Target: the head-closure protein of an unclassified Caudoviricetes virus (possibly one domain of it): MSRREAKYYRSTFTLWRVTGTDEYGDSSYSEPINMMCQFKQGGSTKYTDARGREFQPQSTIWTELRTLSGDLIELPKFGDLIAIGTSDSPYPIGAYPVATTQINDVAIYDDIPDYMIMTG

Starting antibody Fv, with VH and VL each numbered sequentially: VH: QVQLVQSGAEVKKPGASVKVSCKASGYTFTTYYLHWVRQAPGQGLEWIGYINPKSGSPYYNQKFKNRVTMTRDTSTSTAYMELSRLRSEDTAVYYCARNRFSFKSKKAAFDIWGQGTTLTVSS VL: DIQMTQSPSSLSASVGDRVTITCKASQSLDLPGLKVLNWYQQKPGKAPKLLIYAASNLQSGVPSRFSGSGSGTDFTLTISPVQAEDFATYYCQQLLSSPFTFGAGTKLELK

All structures and outcomes here are computed predictions, not measurements, and real binding may differ.

## Design 1: VH R100→Y

VH R100→Y, in CDR-H3, is expected to make little difference, so the starting design remains the baseline. The arginine rests against target Y24 and forms a salt bridge with target D26, which the tyrosine only grazes. VH S102 also loses its hydrogen bond to D26, but VH Y32 gains one, which may compensate.

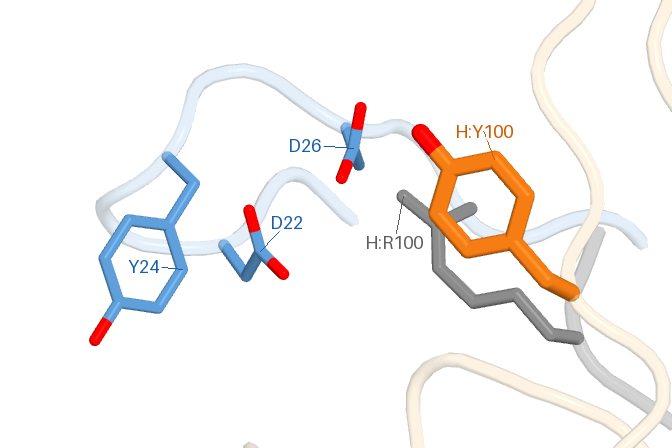
VH R100→Y near target D22, Y24 and D26, with the old side chain gray, the new one orange and the target residues blue. In every panel, a dashed line is a polar contact in that particular model; the text counts only contacts that most of the models share.

## Design 2: VH Y50→K and K104→L

Together, VH Y50→K in CDR-H2 and VH K104→L in CDR-H3 are expected to hurt. In the baseline, Y50 lies against target P90 and hydrogen-bonds to the backbone of target D88, while K104 pairs with target D26. The variant cannot be placed reliably, so the cost could come from the lost ring, the moved charge or both.

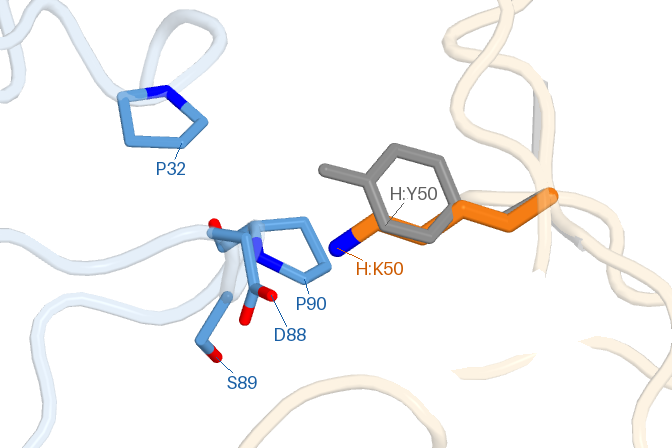
VH Y50→K overlaid on the baseline pose, beside target D88, S89 and P90.

## Design 3: VH F103→G

With VH F103→G in CDR-H3, the Fv is predicted to bind much more weakly. The phenylalanine contacts target L81, and the variant has no dependable pose to compare. Glycine probably gives up that hydrophobic contact and may also loosen the loop.

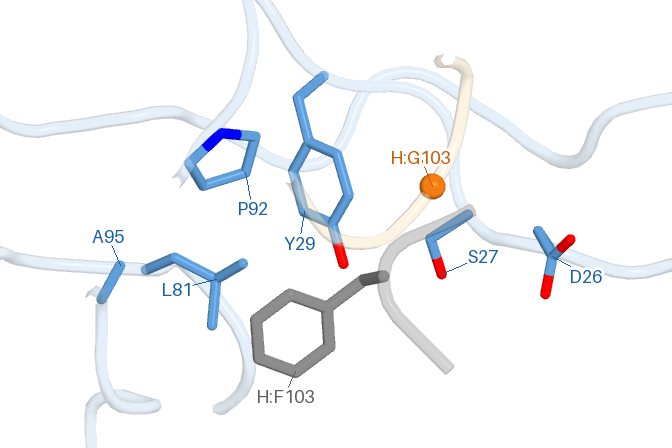
VH F103→G overlaid on the baseline pose, near target Y29, L81, P92 and A95.

## Design 4: VH F101→I

For VH F101→I in CDR-H3, the predicted effect is strongly negative. The baseline ring sits among target Y29, Y91 and P92. The variant's placement is uncertain, but hydrophobicity alone seems insufficient here: a branched isoleucine cannot offer those rings the same flat face.

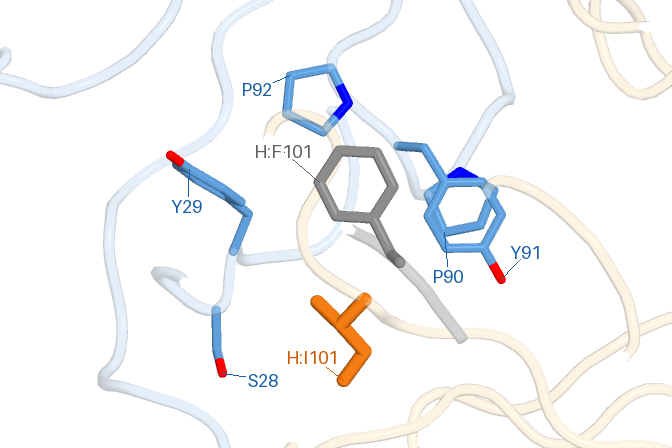
VH F101→I overlaid on the baseline pose, among target Y29, Y91 and P92.

## Design 5: VL S98→L

VL S98→L, in CDR-L3, is expected to help, and this design becomes the baseline. Serine hydrogen-bonds to target D88, whereas leucine packs against target D88 and S89. VH Y33 and Y50 lose hydrogen bonds to the target backbone, but VH Y33 and H35 settle against target Y91, and VH F103 against target Y29. The added packing appears to outweigh the lost polar contacts.

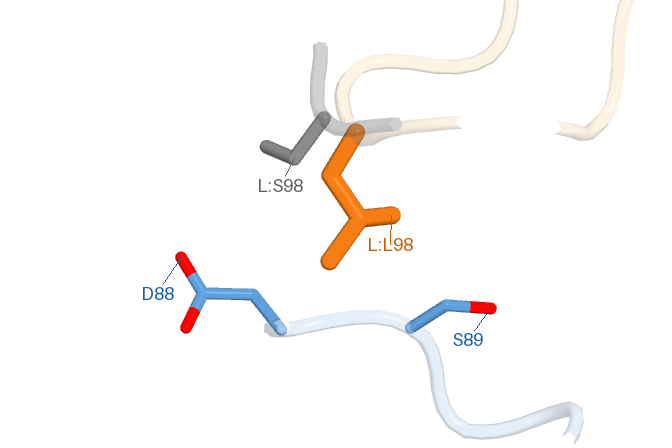
VL S98→L beside target D88 and S89.

## Design 6: VH F103→Y and VL F100→Y

The design carrying VH F103→Y in CDR-H3 and VL F100→Y in CDR-L3 is predicted to bind more tightly, and both mutations join the baseline. VH Y103 keeps the ring's contacts with target Y29, L81 and A95 and adds a hydrogen bond to the A95 backbone. VL Y100 meets target Y91 as the phenylalanine does, and VL L95 now joins it. Gaining a bond without sacrificing packing is a plausible explanation, though neither mutation is tested alone.

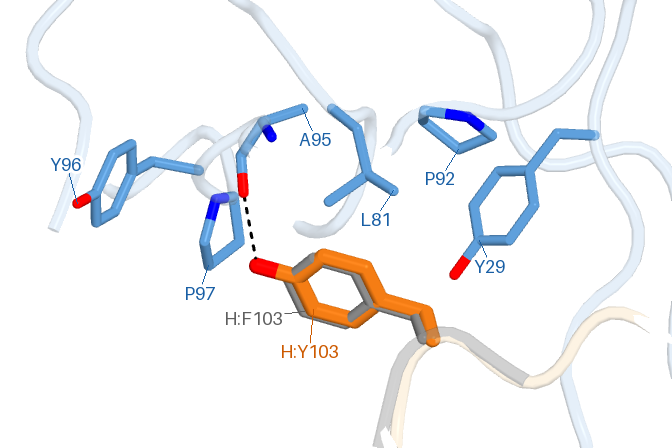
VH F103→Y with target Y29, L81 and A95.

## Design 7: VH R100→M and S102→N

Pairing VH R100→M with VH S102→N in CDR-H3 has a negative predicted effect. Neither new side chain holds a lasting contact, so target D26 loses both a salt bridge and a hydrogen bond. Design 1 tolerates the same losses, perhaps because VH Y32 supplies a replacement bond to D26 there.

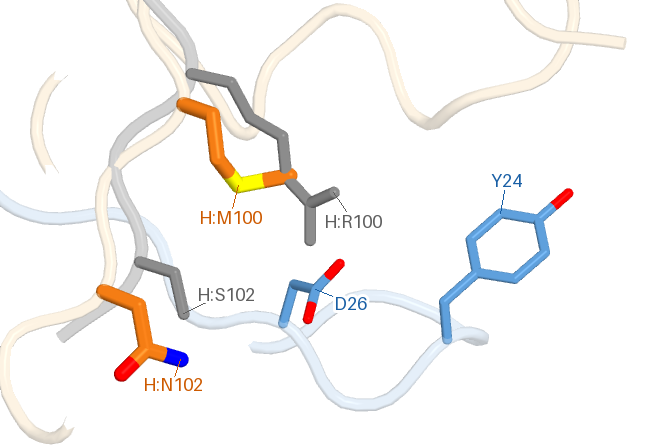
VH R100→M and S102→N near target Y24 and D26.

## Design 8: VH N52→R and VL P32→N

VH N52→R in CDR-H2 and VL P32→N in CDR-L1 have a positive predicted effect, and both carry forward into the baseline. The arginine trades a hydrogen bond to target E31 for one to the backbone of target Y29, while still lying along E31. Where proline hardly reaches target Y96, VL N32 contacts target G94 and Y96 and bonds to the G94 backbone. Either new backbone bond could contribute.

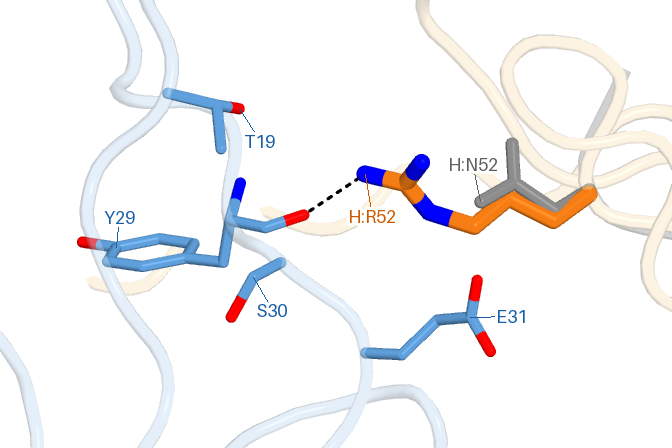
VH N52→R with target T19, Y29, S30 and E31.

## Design 9: VH S102→R and VL Y100→D

The combination of VH S102→R and VL Y100→D is expected to hurt badly. Despite its charge, the arginine merely leans on target D26, without the serine's hydrogen bond or a salt bridge. The aspartate gives up nearly all of the tyrosine's contact with target Y91. Both losses probably matter.

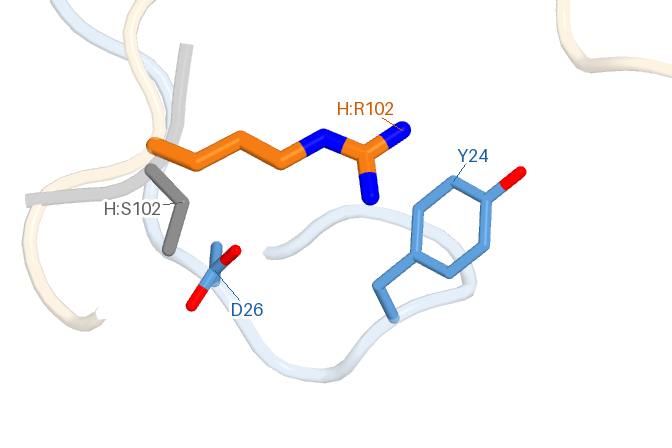
VH S102→R near target Y24 and D26.

## Design 10: VH Y33→V and Y103→K

VH Y33→V in CDR-H1 with VH Y103→K in CDR-H3 leaves predicted binding about the same, and the baseline stands. Valine still contacts target P90 and Y91 and adds a bond from its backbone to Y91, although VH H35 loses its hold there. Lysine preserves the contact with target L81 and the bond to the target A95 backbone. Its long chain and polar tip seem to cover much of the tyrosine's role.

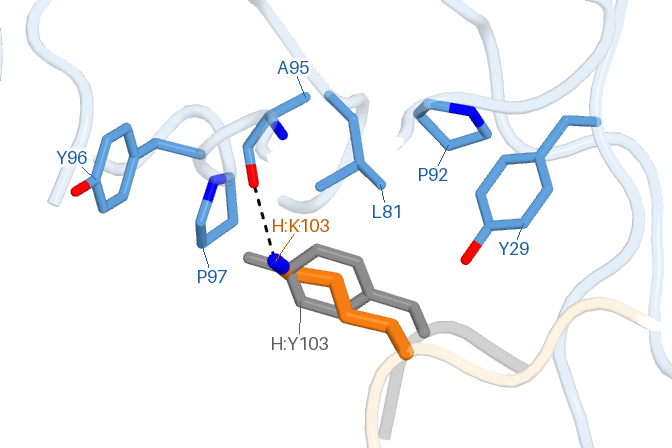
VH Y103→K with target Y29, L81 and A95.

## Design 11: VH S55→R and VL Y100→L

With VH S55→R in CDR-H2 and VL Y100→L in CDR-L3, the design is predicted to bind more weakly. The arginine turns a hydrogen bond with target E31 into a salt bridge, but VH R52 loses its bond to the target Y29 backbone. Leucine fails to maintain the contact with target Y91. These losses apparently outweigh the new charge pair.

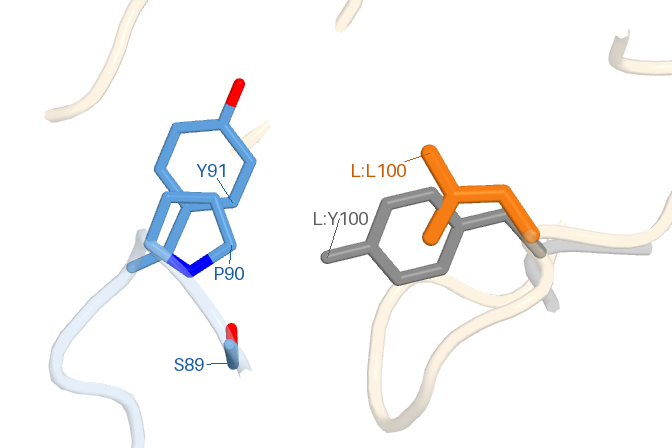
VL Y100→L near target S89, P90 and Y91.

## Design 12: VH S57→N

The predicted effect of VH S57→N, in CDR-H2, is roughly neutral, and the mutation is not kept. Both residues hydrogen-bond to target E31, and the asparagine's extra packing there seems to add little.

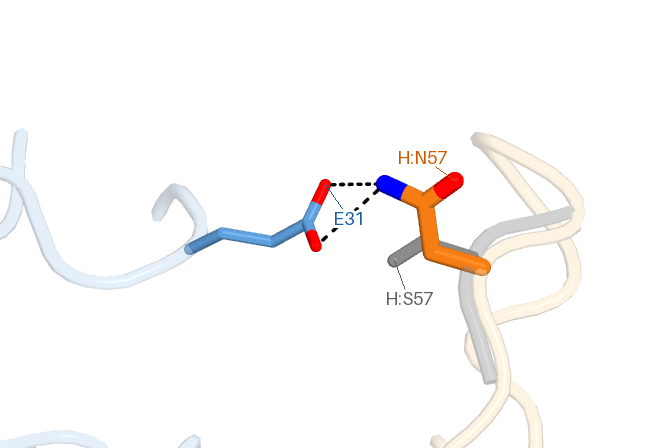
VH S57→N beside target E31.

## Design 13: VH T31→R and N99→L

VH T31→R in CDR-H1 plus VH N99→L in CDR-H3 is expected neither to help nor to hurt, so the baseline is unchanged. The arginine stays against target D22 and adds a salt bridge to target E23. The leucine still touches target Y91 but loses the asparagine's hydrogen bond to it. The gain and loss may cancel, or both may be small.

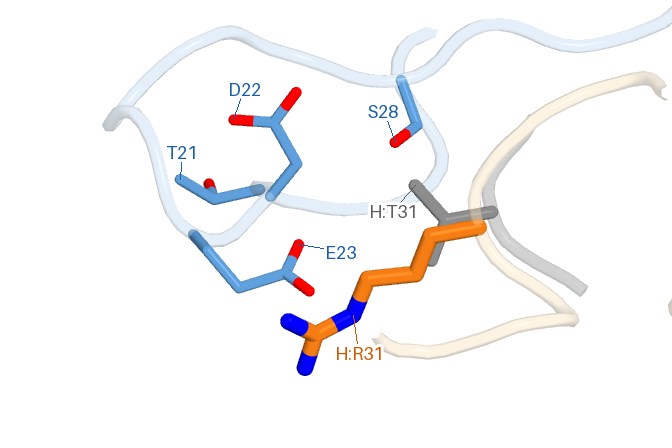
VH T31→R with target D22 and E23.

## Design 14: VH S102→Q

On its own, VH S102→Q has a strongly negative predicted effect. Glutamine touches target D26 without hydrogen-bonding to it, and VH R98 loses its bond to target Y24. Asparagine and arginine also miss the D26 bond in designs 7 and 9, which suggests that the geometry suits a short hydroxyl side chain.

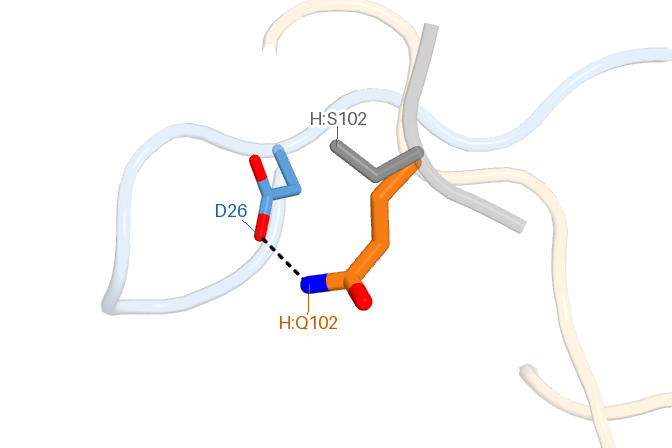
VH S102→Q beside target D26.

## Design 15: VH R100→T and F101→W

An Fv with VH R100→T and VH F101→W is predicted to bind far more weakly. Threonine drops the arginine's contacts with target Y24 and D26. Tryptophan retains target Y29, Y91 and P92 and reaches I93, but VH H35 no longer packs against Y91, and VH Y32 loses contacts with target D22 and E23. The larger ring may disturb its neighbours, though its effect cannot be separated from the threonine's.

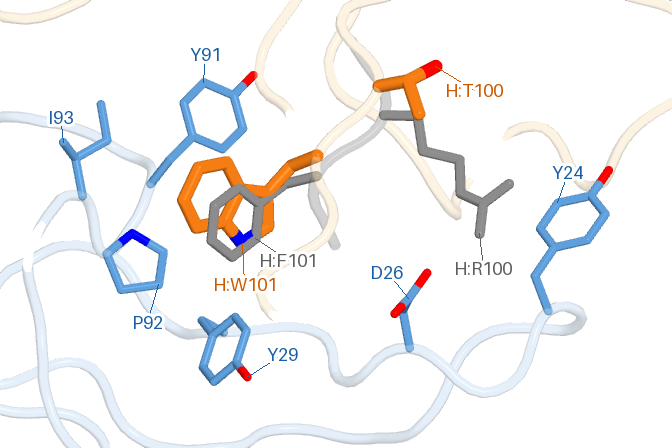
VH R100→T and F101→W with target Y24, D26, Y29, Y91, P92 and I93.

## Design 16: VH S55→F and R100→N

VH S55→F alongside VH R100→N is expected to hurt. Neither replacement engages the target consistently, so the serine's bond to target E31 and the arginine's contacts with target Y24 and D26 disappear. VH Y32 also lets go of target D22. The likely cost is poorer pairing with several acidic residues at once.

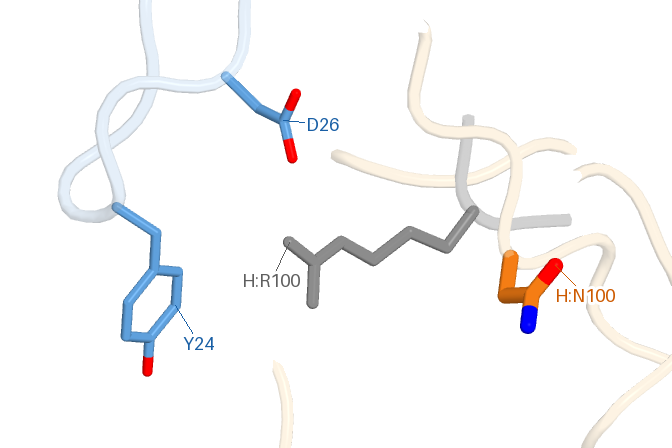
VH R100→N near target Y24 and D26.

## Design 17: VH A108→I and VL Y100→L

For VH A108→I in CDR-H3 with VL Y100→L, the predicted effect is negative. Alanine only brushes target I93, while isoleucine packs against target Y91 and I93. However, VL L100 again fails to hold Y91, and VH H35 and VL L95 lose their packing on it. The leucine, shared with design 11, is a likely cause, but it is never tested alone.

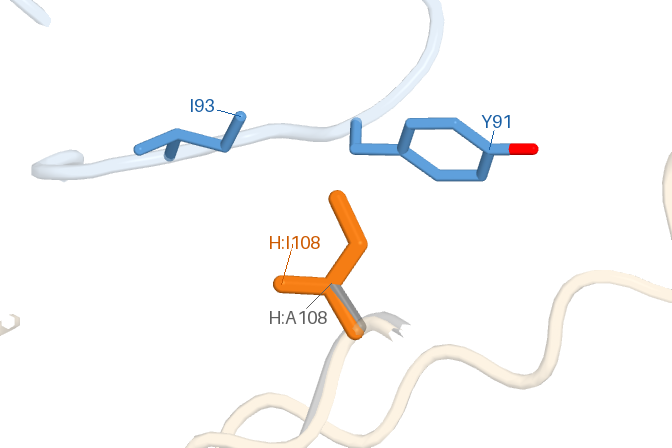
VH A108→I with target Y91 and I93.

## The best design

Design 8 is the best overall and is predicted to bind much more tightly than the start. It carries VH N52→R and F103→Y, with VL P32→N, S98→L and F100→Y.

Its sequence: VH: QVQLVQSGAEVKKPGASVKVSCKASGYTFTTYYLHWVRQAPGQGLEWIGYIRPKSGSPYYNQKFKNRVTMTRDTSTSTAYMELSRLRSEDTAVYYCARNRFSYKSKKAAFDIWGQGTTLTVSS VL: DIQMTQSPSSLSASVGDRVTITCKASQSLDLNGLKVLNWYQQKPGKAPKLLIYAASNLQSGVPSRFSGSGSGTDFTLTISPVQAEDFATYYCQQLLSLPYTFGAGTKLELK

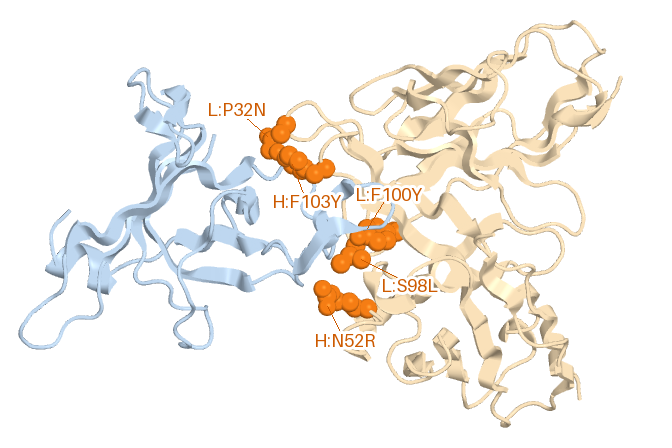
The final complex, with the target pale blue, the binder pale orange and side chains that differ from the start as orange spheres.

## What the target wants

The predictions favor close packing along target D88 to Y96, especially around Y91. That tyrosine is surrounded by VH Y33, H35, N99 and F101 and by VL L95 and Y100. Phenylalanine is the preferred residue tried at VH 101, an aromatic ring appears best at VL 100, and leucine beats serine at VL 98. VH 103 seems to need enough length to reach target L81, ideally with a donor for the target A95 backbone. VH R52 and VL N32, favored as a pair, also bond to the target's backbone.

The target's acidic residues appear to need well-placed polar partners: serine at VH 102 for D26, supported by VH R100, and small hydrogen-bonding residues at VH 55 and 57 for E31. Designs that add a salt bridge show no net predicted gain.

The predictions argue most clearly against isoleucine at VH 101, a longer side chain at VH 102 and glycine at VH 103. Paired mutations also caution against removing the ring at VL 100, or removing VH R100 without another hydrogen-bonding partner for target D26.